Engineer: The target is a FeoA-like domain protein from Chromatiaceae: MDQRVSTSLTLAQLPVGACAVVTRIVGGHELHRKLRGLGIRLGTELRVEHRRGSGLVVSAGNTRIALGGGIVEKLTVSRLDQPS

The starting design is an antibody Fv, numbered sequentially along each chain: VH: EVKLHQSGAELVNPGASVKISCKAPGYTITAFIMEWVKQRPGHGLEWIGEIFTGNGNTNYNEKFKDKATFTADTSSNTAYMQLSSLTSDDSAVYYCAKNLFIYWGQGTTVTVSS VL: DIELTQSPSSMYASLGERVTITCKASQDIEEYLNWFQQKPGKSPKTLIYHAALLEDGVPSRFSGSGSGQDYSLIISSLEFEDMGIYYCLQFYSLPLTFGGGTKLELK

Here is the predicted structure of the unmutated complex.
């Protein structure tokens, strides 16, 4: 079993205030490029700032990024701030 | 834009320990994953493991689990790798990396005298 | 562990030549593979992430392709500054593993 990607935790499932790193993007190269244009790629560290409908506003570094519900369900993440 | 700064070169005796630091620039997200990599001449790159700096969780390459110990200080955005019981096989350049190897430190050369 | 086999281990090529370096994984890694360039005395530099996506600031003569177990890095027209060692890395599963490297030298 693939330990690094086994949880299937999506960005959509994170509570406000959670910090995570993007480990998978479920989609083709066009989605990867679209997200890269927004500043999001595999390995990007995010914090969930606000919920808005089915989507989220996240921060990556100093930039806030609004993501729709369809996109937040395609981002698999690992939490960075979950208590051990 | 992200610069990782590693501590300086080390010349050490066999059997000693060294502790390498890797400082990430400060910003609003202080929890991250730091990766550690070994490079010996002629042996390429080897993944040593990683630390989640926010909670201290680690994943070690089994090859290095009795050699390397990771720690972190989130208040200073610094990760550390301690190498113990040094032998000549531990002489190498050691790198830290962040964001799945998009950002790399400058490397720290460890030389174990024979 | 997932083994990455790079080919060739070293090669000579002429300026302007098309260069292809391959990386074969011991199992399907679903394009979770990056390519790096390392010049003498320098840290590795990411060229390609997720098999085919070009990093910012990397010349367009570099490209990546592949899926499943078979991946390639292509330099469409070799330049002098492309000399160095090229590595692939899989980040599909732990432990993360690198290919053995490909040393690229100019004729």
């Amino acid at each position: 079993m693939d330990q690094r990607v086994s949880t299937s935790l999506t960005l959509a499932q994170l509570p406000v205030g959670a910090c995570a790193v993007v480990t998978r993007i479920v989609g083709g190269h066009e989605l990867h490029r679209k997200l890269r244009g927004l500043g999001i790629r595999l390995g990007t560290e995010l914090r969930v700032e606000h919920r808005r409908g089915s989507g989220l506003v996240v921060s990556a570094g100093n930039t806030r990024i609004a993501l729709g519900g369809g996109i937040v369900e395609k981002l698999t993440v690992s939490r960075l701030d979950q208590p051990s | 834009e992200v610069k990782l700064h590693q501590s300086g070169a080390e010349l050490v005796n066999p059997g000693a320990s060294v502790k390498i630091s890797c400082k990430a620039p400060g910003y609003t997200i202080t929890a991250f994953i730091m990766e550690w990599v070994k490079q010996r001449p002629g042996h390429g790159l080897e993944w040593i493991g990683e630390i989640f700096t926010g909670n201290g969780n680690t994943n070690y390459n089994e090859k290095f689990k009795d050699k390397a110990t990771f720690t972190a200080d989130t208040s200073s955005n610094t990760a550390y790798m301690q190498l113990s019981s040094l032998t000549s096989d531990d002489s190498a350049v050691y790198y830290c990396a962040k964001n799945l190897f998009i950002y790399w430190g400058q490397g720290t050369t460890v030389t174990v005298s024979s | 562990d997932i083994e990455l086999t790079q080919s060739p281990s070293s090669m000579y090529a002429s300026l302007g030549e098309r260069v292809t370096i391959t990386c074969k994984a011991s199992q399907d890694i679903e394009e979770y593979l990056n390519w790096f360039q390392q010049k003498p005395g320098k840290s590795p530099k990411t060229l390609i992430y997720h098999a085919a996506l070009l990093e910012d600031g990397v010349p367009s003569r570099f490209s990546g392709s592949g899926s499943g177990q078979d991946y390639s890095l292509i330099i469409s027209s070799l330049e002098f500054e492309d000399m160095g060692i090229y590595y692939c890395l899989q980040f599909y599963s732990l432990p993360l593993t690198f290919g053995g490297g490909t040393k690229l030298e100019l004729k």

How does it sit?

Analyst: Every structure and binding effect here is a computed prediction, not a measurement. VH lies along the target's G43 to R47 stretch and against L80. VH E35 and E50 form salt bridges with target R4, and VH K98 with E45. VL covers L42 and the helix bearing H29, H32 and R33, while its acidic residues pair with target R24, R36 and R41.

Engineer: What happens in VL with H to Q at position 50, L to N at 53 and E to Y at 55?

Analyst: Computed binding goes down sharply, and the mutant has no reliable pose. These CDR-L2 residues originally cover target H29, H32, R33 and L42 and pair with R36 and R41. Losing packing and charge together may be too much, but no single edit can be blamed.

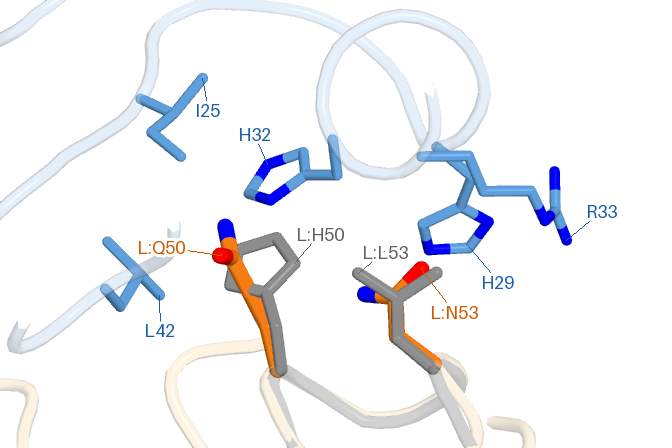
VL H50Q and L53N laid onto the earlier pose near target H29, H32, R33 and L42, with old side chains gray, new ones orange and target residues blue. Each close-up shows one of several predicted models, with close polar atoms joined by dashes; a bond that most other predictions lack is treated as absent in the text.

Engineer: And H to G at VL position 50 alone?

Analyst: Computed binding holds about level. The histidine rests on target H32 and L42, whereas glycine only grazes L42. VL Y49 picks up contact with L42, which may compensate. The histidine stays.

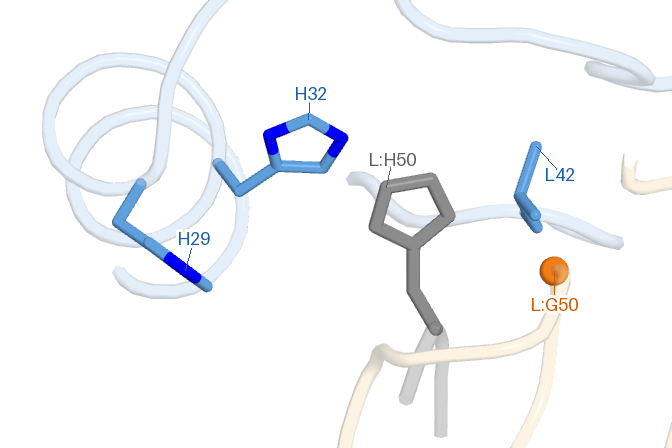
VL H50G beside target H29, H32 and L42.

Engineer: What about K to N at VH position 98?

Analyst: Computed binding goes far down, with no dependable pose. This CDR-H3 lysine forms a salt bridge with target E45. Asparagine is shorter and neutral, so losing that pairing is the likely cause.

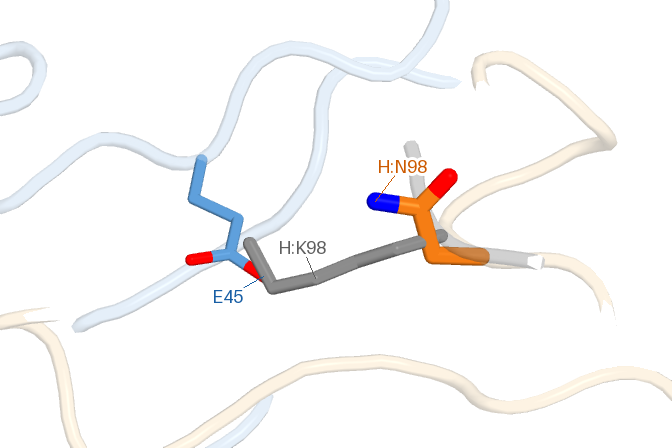
VH K98N beside target E45.

Engineer: How does I to L at VH position 33 fare?

Analyst: Computed binding goes up by a large margin, making this the best design so far. The CDR-H1 side chain trades target L80 for V21. Nearby, VH G54 and N55 gain backbone hydrogen bonds with L80, and N55 switches another bond from Q82 to D81. Leucine branches farther from the backbone, which perhaps lets both loops settle better.

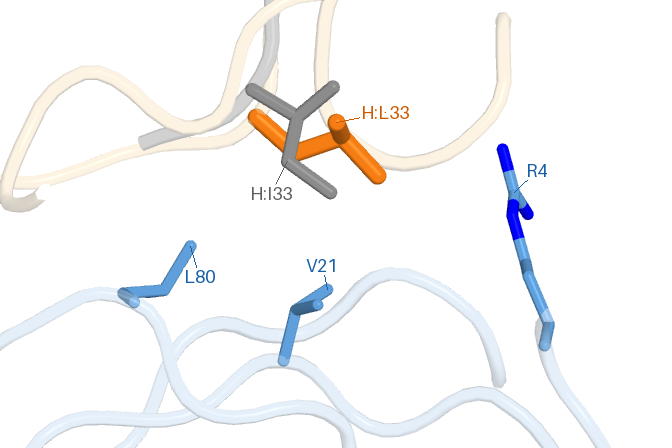
VH I33L among target R4, V21 and L80.

Engineer: Keeping that leucine, what about G to S at VH position 54, N to V at VH 57 and Y to F at VL 92?

Analyst: Computed binding goes down. VH V57 newly touches target V5 and S6, VL F92 engages M1 and D2, and VH S54 still bonds to L80. However, VH N55 loses its bonds to L80 and D81, regaining one to Q82. That might outweigh the gains, though the edits cannot be separated.

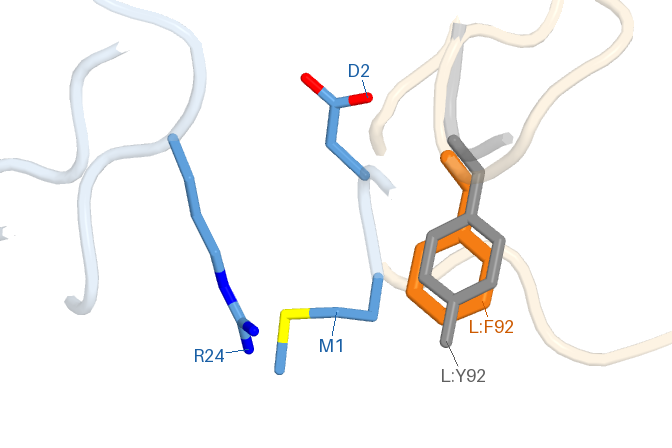
VL Y92F near target M1, D2 and R24.

Engineer: And Y to N at VL position 92 by itself?

Analyst: Computed binding goes up, and this becomes the best design so far. The CDR-L3 tyrosine only brushes target D2, V5 and R24. Asparagine makes a hydrogen bond to R24, and that defined contact probably explains the gain.

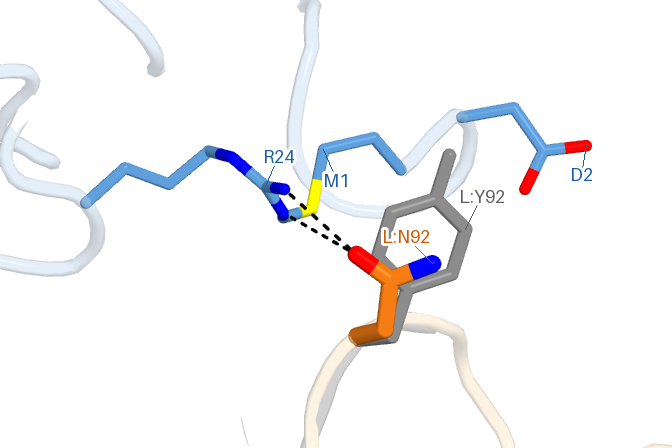
VL Y92N near target M1, D2 and R24.

Engineer: What if that position then goes from N to W?

Analyst: There is little change in computed binding. Tryptophan lies against target R24 and bonds to it through the backbone, but VL E30 loses its salt bridge there. Engaging R24 seems to matter more than size. Asparagine stays.

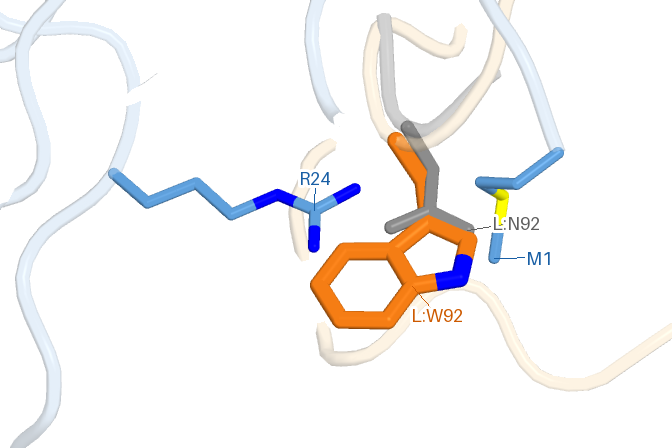
VL N92W beside target M1 and R24.

Engineer: What does N to R at VH position 99 do?

Analyst: Computed binding stays roughly the same. Arginine gives up a hydrogen bond to the backbone of target G43 and gains a salt bridge with E45. The exchange looks even, so it is not kept.

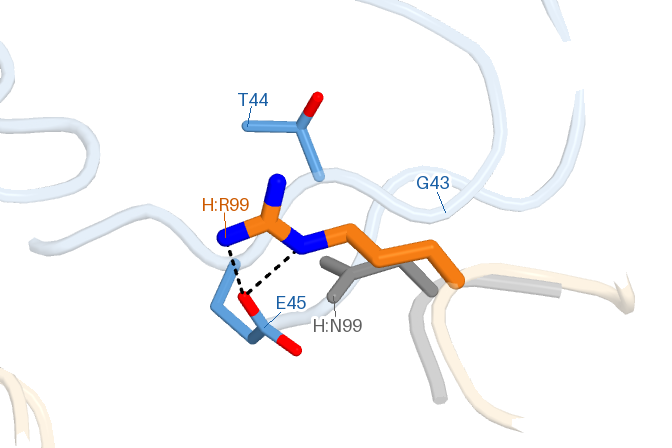
VH N99R along target G43, T44 and E45.

Engineer: Suppose VL takes E to Y at position 30, E to D at 31 and Y to W at 32?

Analyst: Computed binding goes down steeply, leaving no trustworthy pose. Beforehand, these CDR-L1 residues pair with target R24, bond to H29 and the I25 backbone, and cover L42. Removing a charge and adding two bulkier groups could disrupt that fit, but individual effects are unknown.

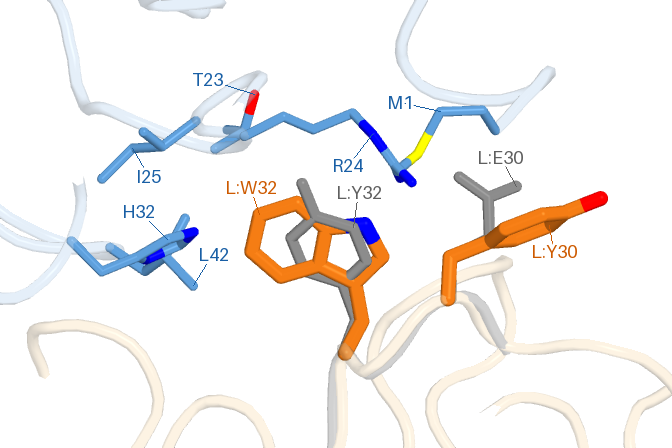
VL Y32W and E30Y laid onto the earlier pose near target R24, I25 and L42.

Engineer: And just Y to E at VL position 32?

Analyst: Computed binding goes down. Glutamate forms a salt bridge with target R24, but the tyrosine's packing on R24 and L42 and its bond to I25 disappear. VL N92 also loses its bond to R24. Charge apparently cannot replace what tyrosine supplies.

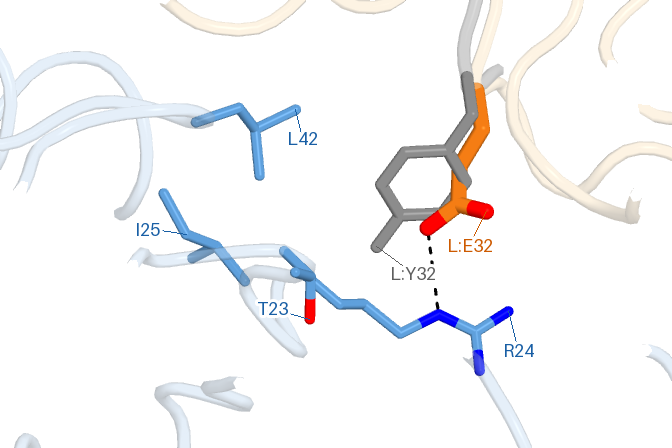
VL Y32E among target T23, R24, I25 and L42.

Engineer: What about F to D at VH position 52, with Y to W at VL 49 and E to Y at VL 55?

Analyst: Computed binding goes a long way down, and no pose is convincing. Previously, VH F52 touches target S78, while framework residue VL Y49 rests on R41 and VL E55 pairs with it. Both mutants that replace E55 lose their pose, which hints that its charge matters, but neither isolates it.

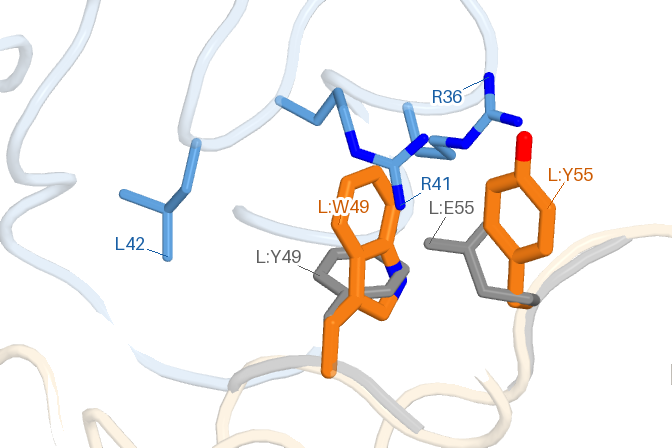
VL Y49W and E55Y laid onto the earlier pose near target R36, R41 and L42.

Engineer: How about F to W at VH position 52?

Analyst: Computed binding goes down. The larger CDR-H2 ring reaches beyond target S78 to R4, V5, V21 and L80, while VH N55 loses its packing on D81. The contacts do not clearly explain the decline.

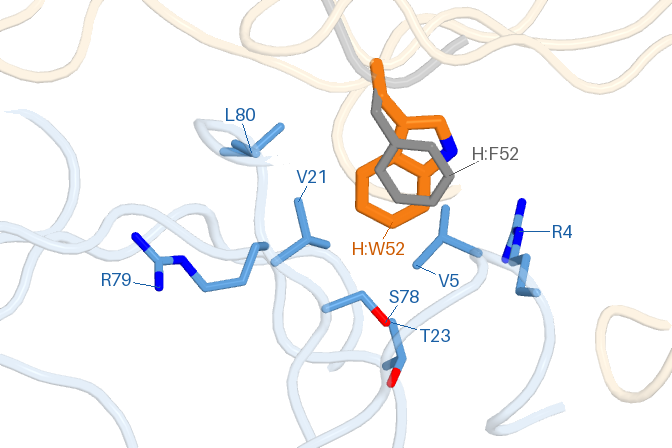
VH F52W among target R4, V5, V21, S78 and L80.

Engineer: What comes of I to S at VH position 29, N to H at VH 55 and F to N at VL 91?

Analyst: Computed binding goes up, giving a new best design so far. VH S29 swaps packing on target C19, L46 and R47 for a hydrogen bond to E45. VH H55 keeps the bond to R79, drops those to L80 and D81, and lies against L80, Q82 and P83. VL N91 leaves L42 and bonds to R4. Polar partners for charged residues plausibly help, but the credit belongs to the set.

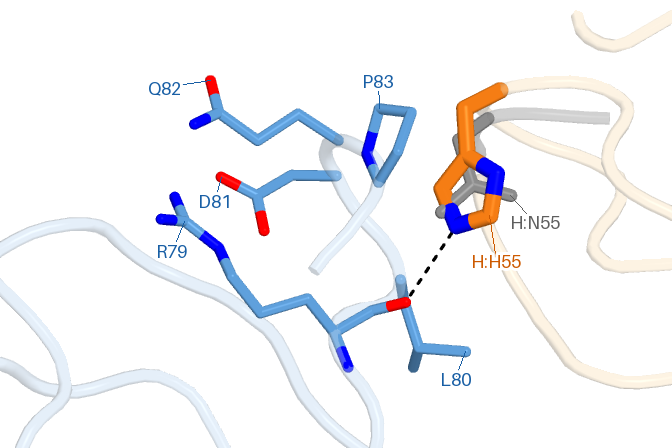
VH N55H along target R79, L80, D81, Q82 and P83.

Engineer: With those three in place, what about F to V at VH position 32?

Analyst: Computed binding goes down. Either residue only skims target E45 and L80, so direct contacts explain little. VH F52 loses its packing on L80, suggesting that the ring at 32 may support neighboring loops.

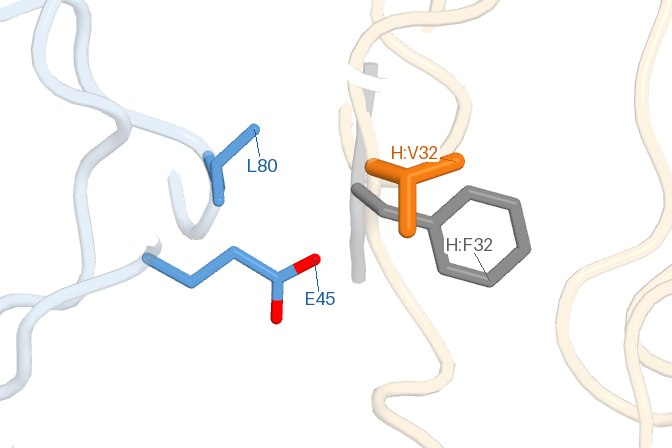
VH F32V near target E45 and L80.

Engineer: And S to D at VL position 93?

Analyst: Computed binding is essentially unchanged. Serine only grazes target Q3, and aspartate finds no lasting partner, so the added charge seems to go unused.

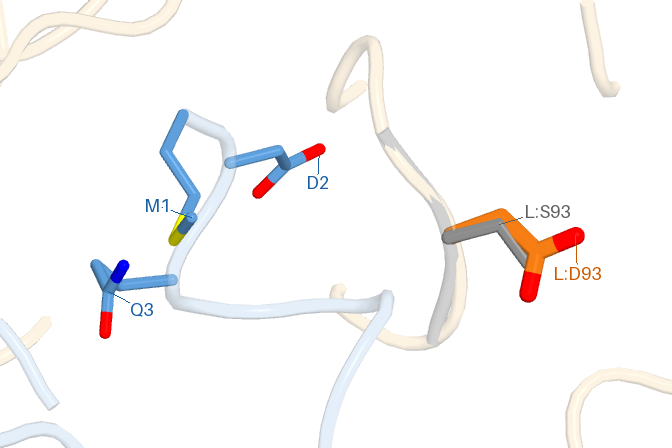
VL S93D near target M1, D2 and Q3.

Engineer: What about L to V at VH position 33?

Analyst: Computed binding goes down. The shorter valine scarcely reaches target V21, and VH S29 loses its bond to E45. Valine and isoleucine both branch next to the backbone and both trail leucine, so shape and reach probably count here.

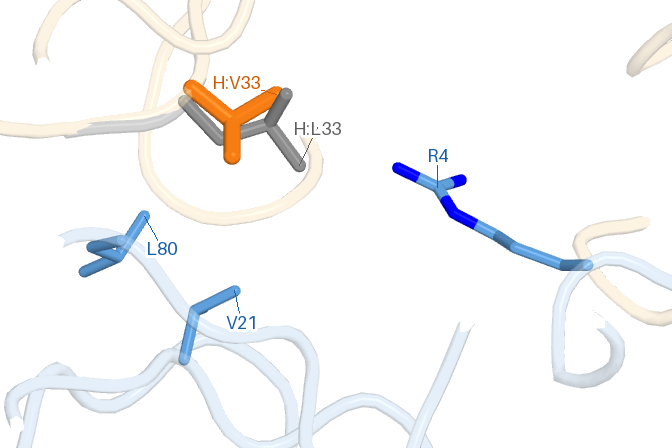
VH L33V among target R4, V21 and L80.

Engineer: And S to T at VL position 93?

Analyst: Computed binding hardly moves. Threonine loses serine's faint touch on target Q3 and makes no stable contact. VL Y49 gains a hydrogen bond to R36 without evident benefit, and serine stays.

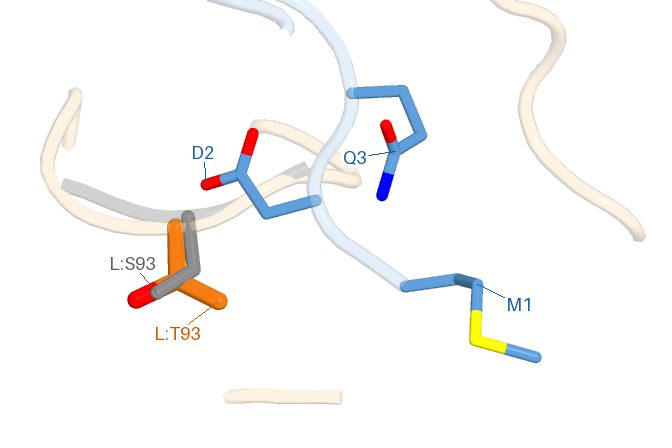
VL S93T near target M1, D2 and Q3.

Engineer: Which design is best overall?

Analyst: The one with S29, L33 and H55 in VH and N91 and N92 in VL. Its interface is predicted with confidence, and its computed binding is far above the start: VH: EVKLHQSGAELVNPGASVKISCKAPGYTSTAFLMEWVKQRPGHGLEWIGEIFTGHGNTNYNEKFKDKATFTADTSSNTAYMQLSSLTSDDSAVYYCAKNLFIYWGQGTTVTVSS VL: DIELTQSPSSMYASLGERVTITCKASQDIEEYLNWFQQKPGKSPKTLIYHAALLEDGVPSRFSGSGSGQDYSLIISSLEFEDMGIYYCLQNNSLPLTFGGGTKLELK

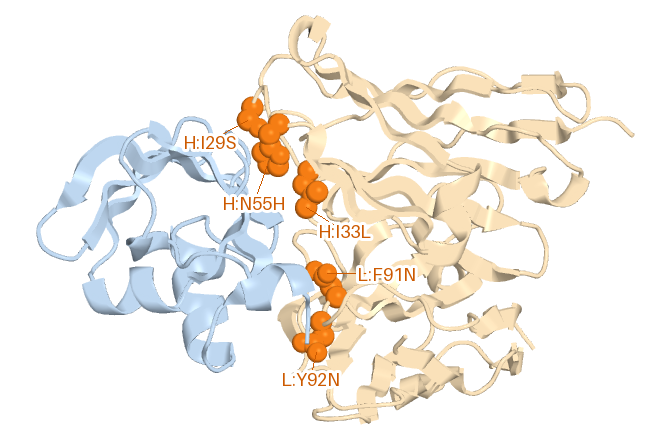
The whole final complex, with the target pale blue, the binder pale orange and side chains that differ from the start as orange spheres.

Engineer: So what does this target want from a binder?

Analyst: The predictions favor acidic partners for its arginines: VH E35 and E50 for R4, VL E30 for R24, VL E55 for R41 and VL D56 for R36. Target E45 calls for lysine at VH 98. They also favor leucine at VH 33 against V21, phenylalanine at VH 32 and 52, tyrosine at VL 32 over R24 and L42, and a residue at VL 92 that hydrogen bonds to R24. VH S29, VH H55 and VL N91 are favored as a group, while VL 50, VL 93 and VH 99 tolerate the single edits tried.

They argue against neutralizing VH 98, putting valine at VH 32 or 33, enlarging VH 52 or trading the VL 32 ring for a charge. Changing several contacts at once in CDR-L1 or CDR-L2 also looks risky.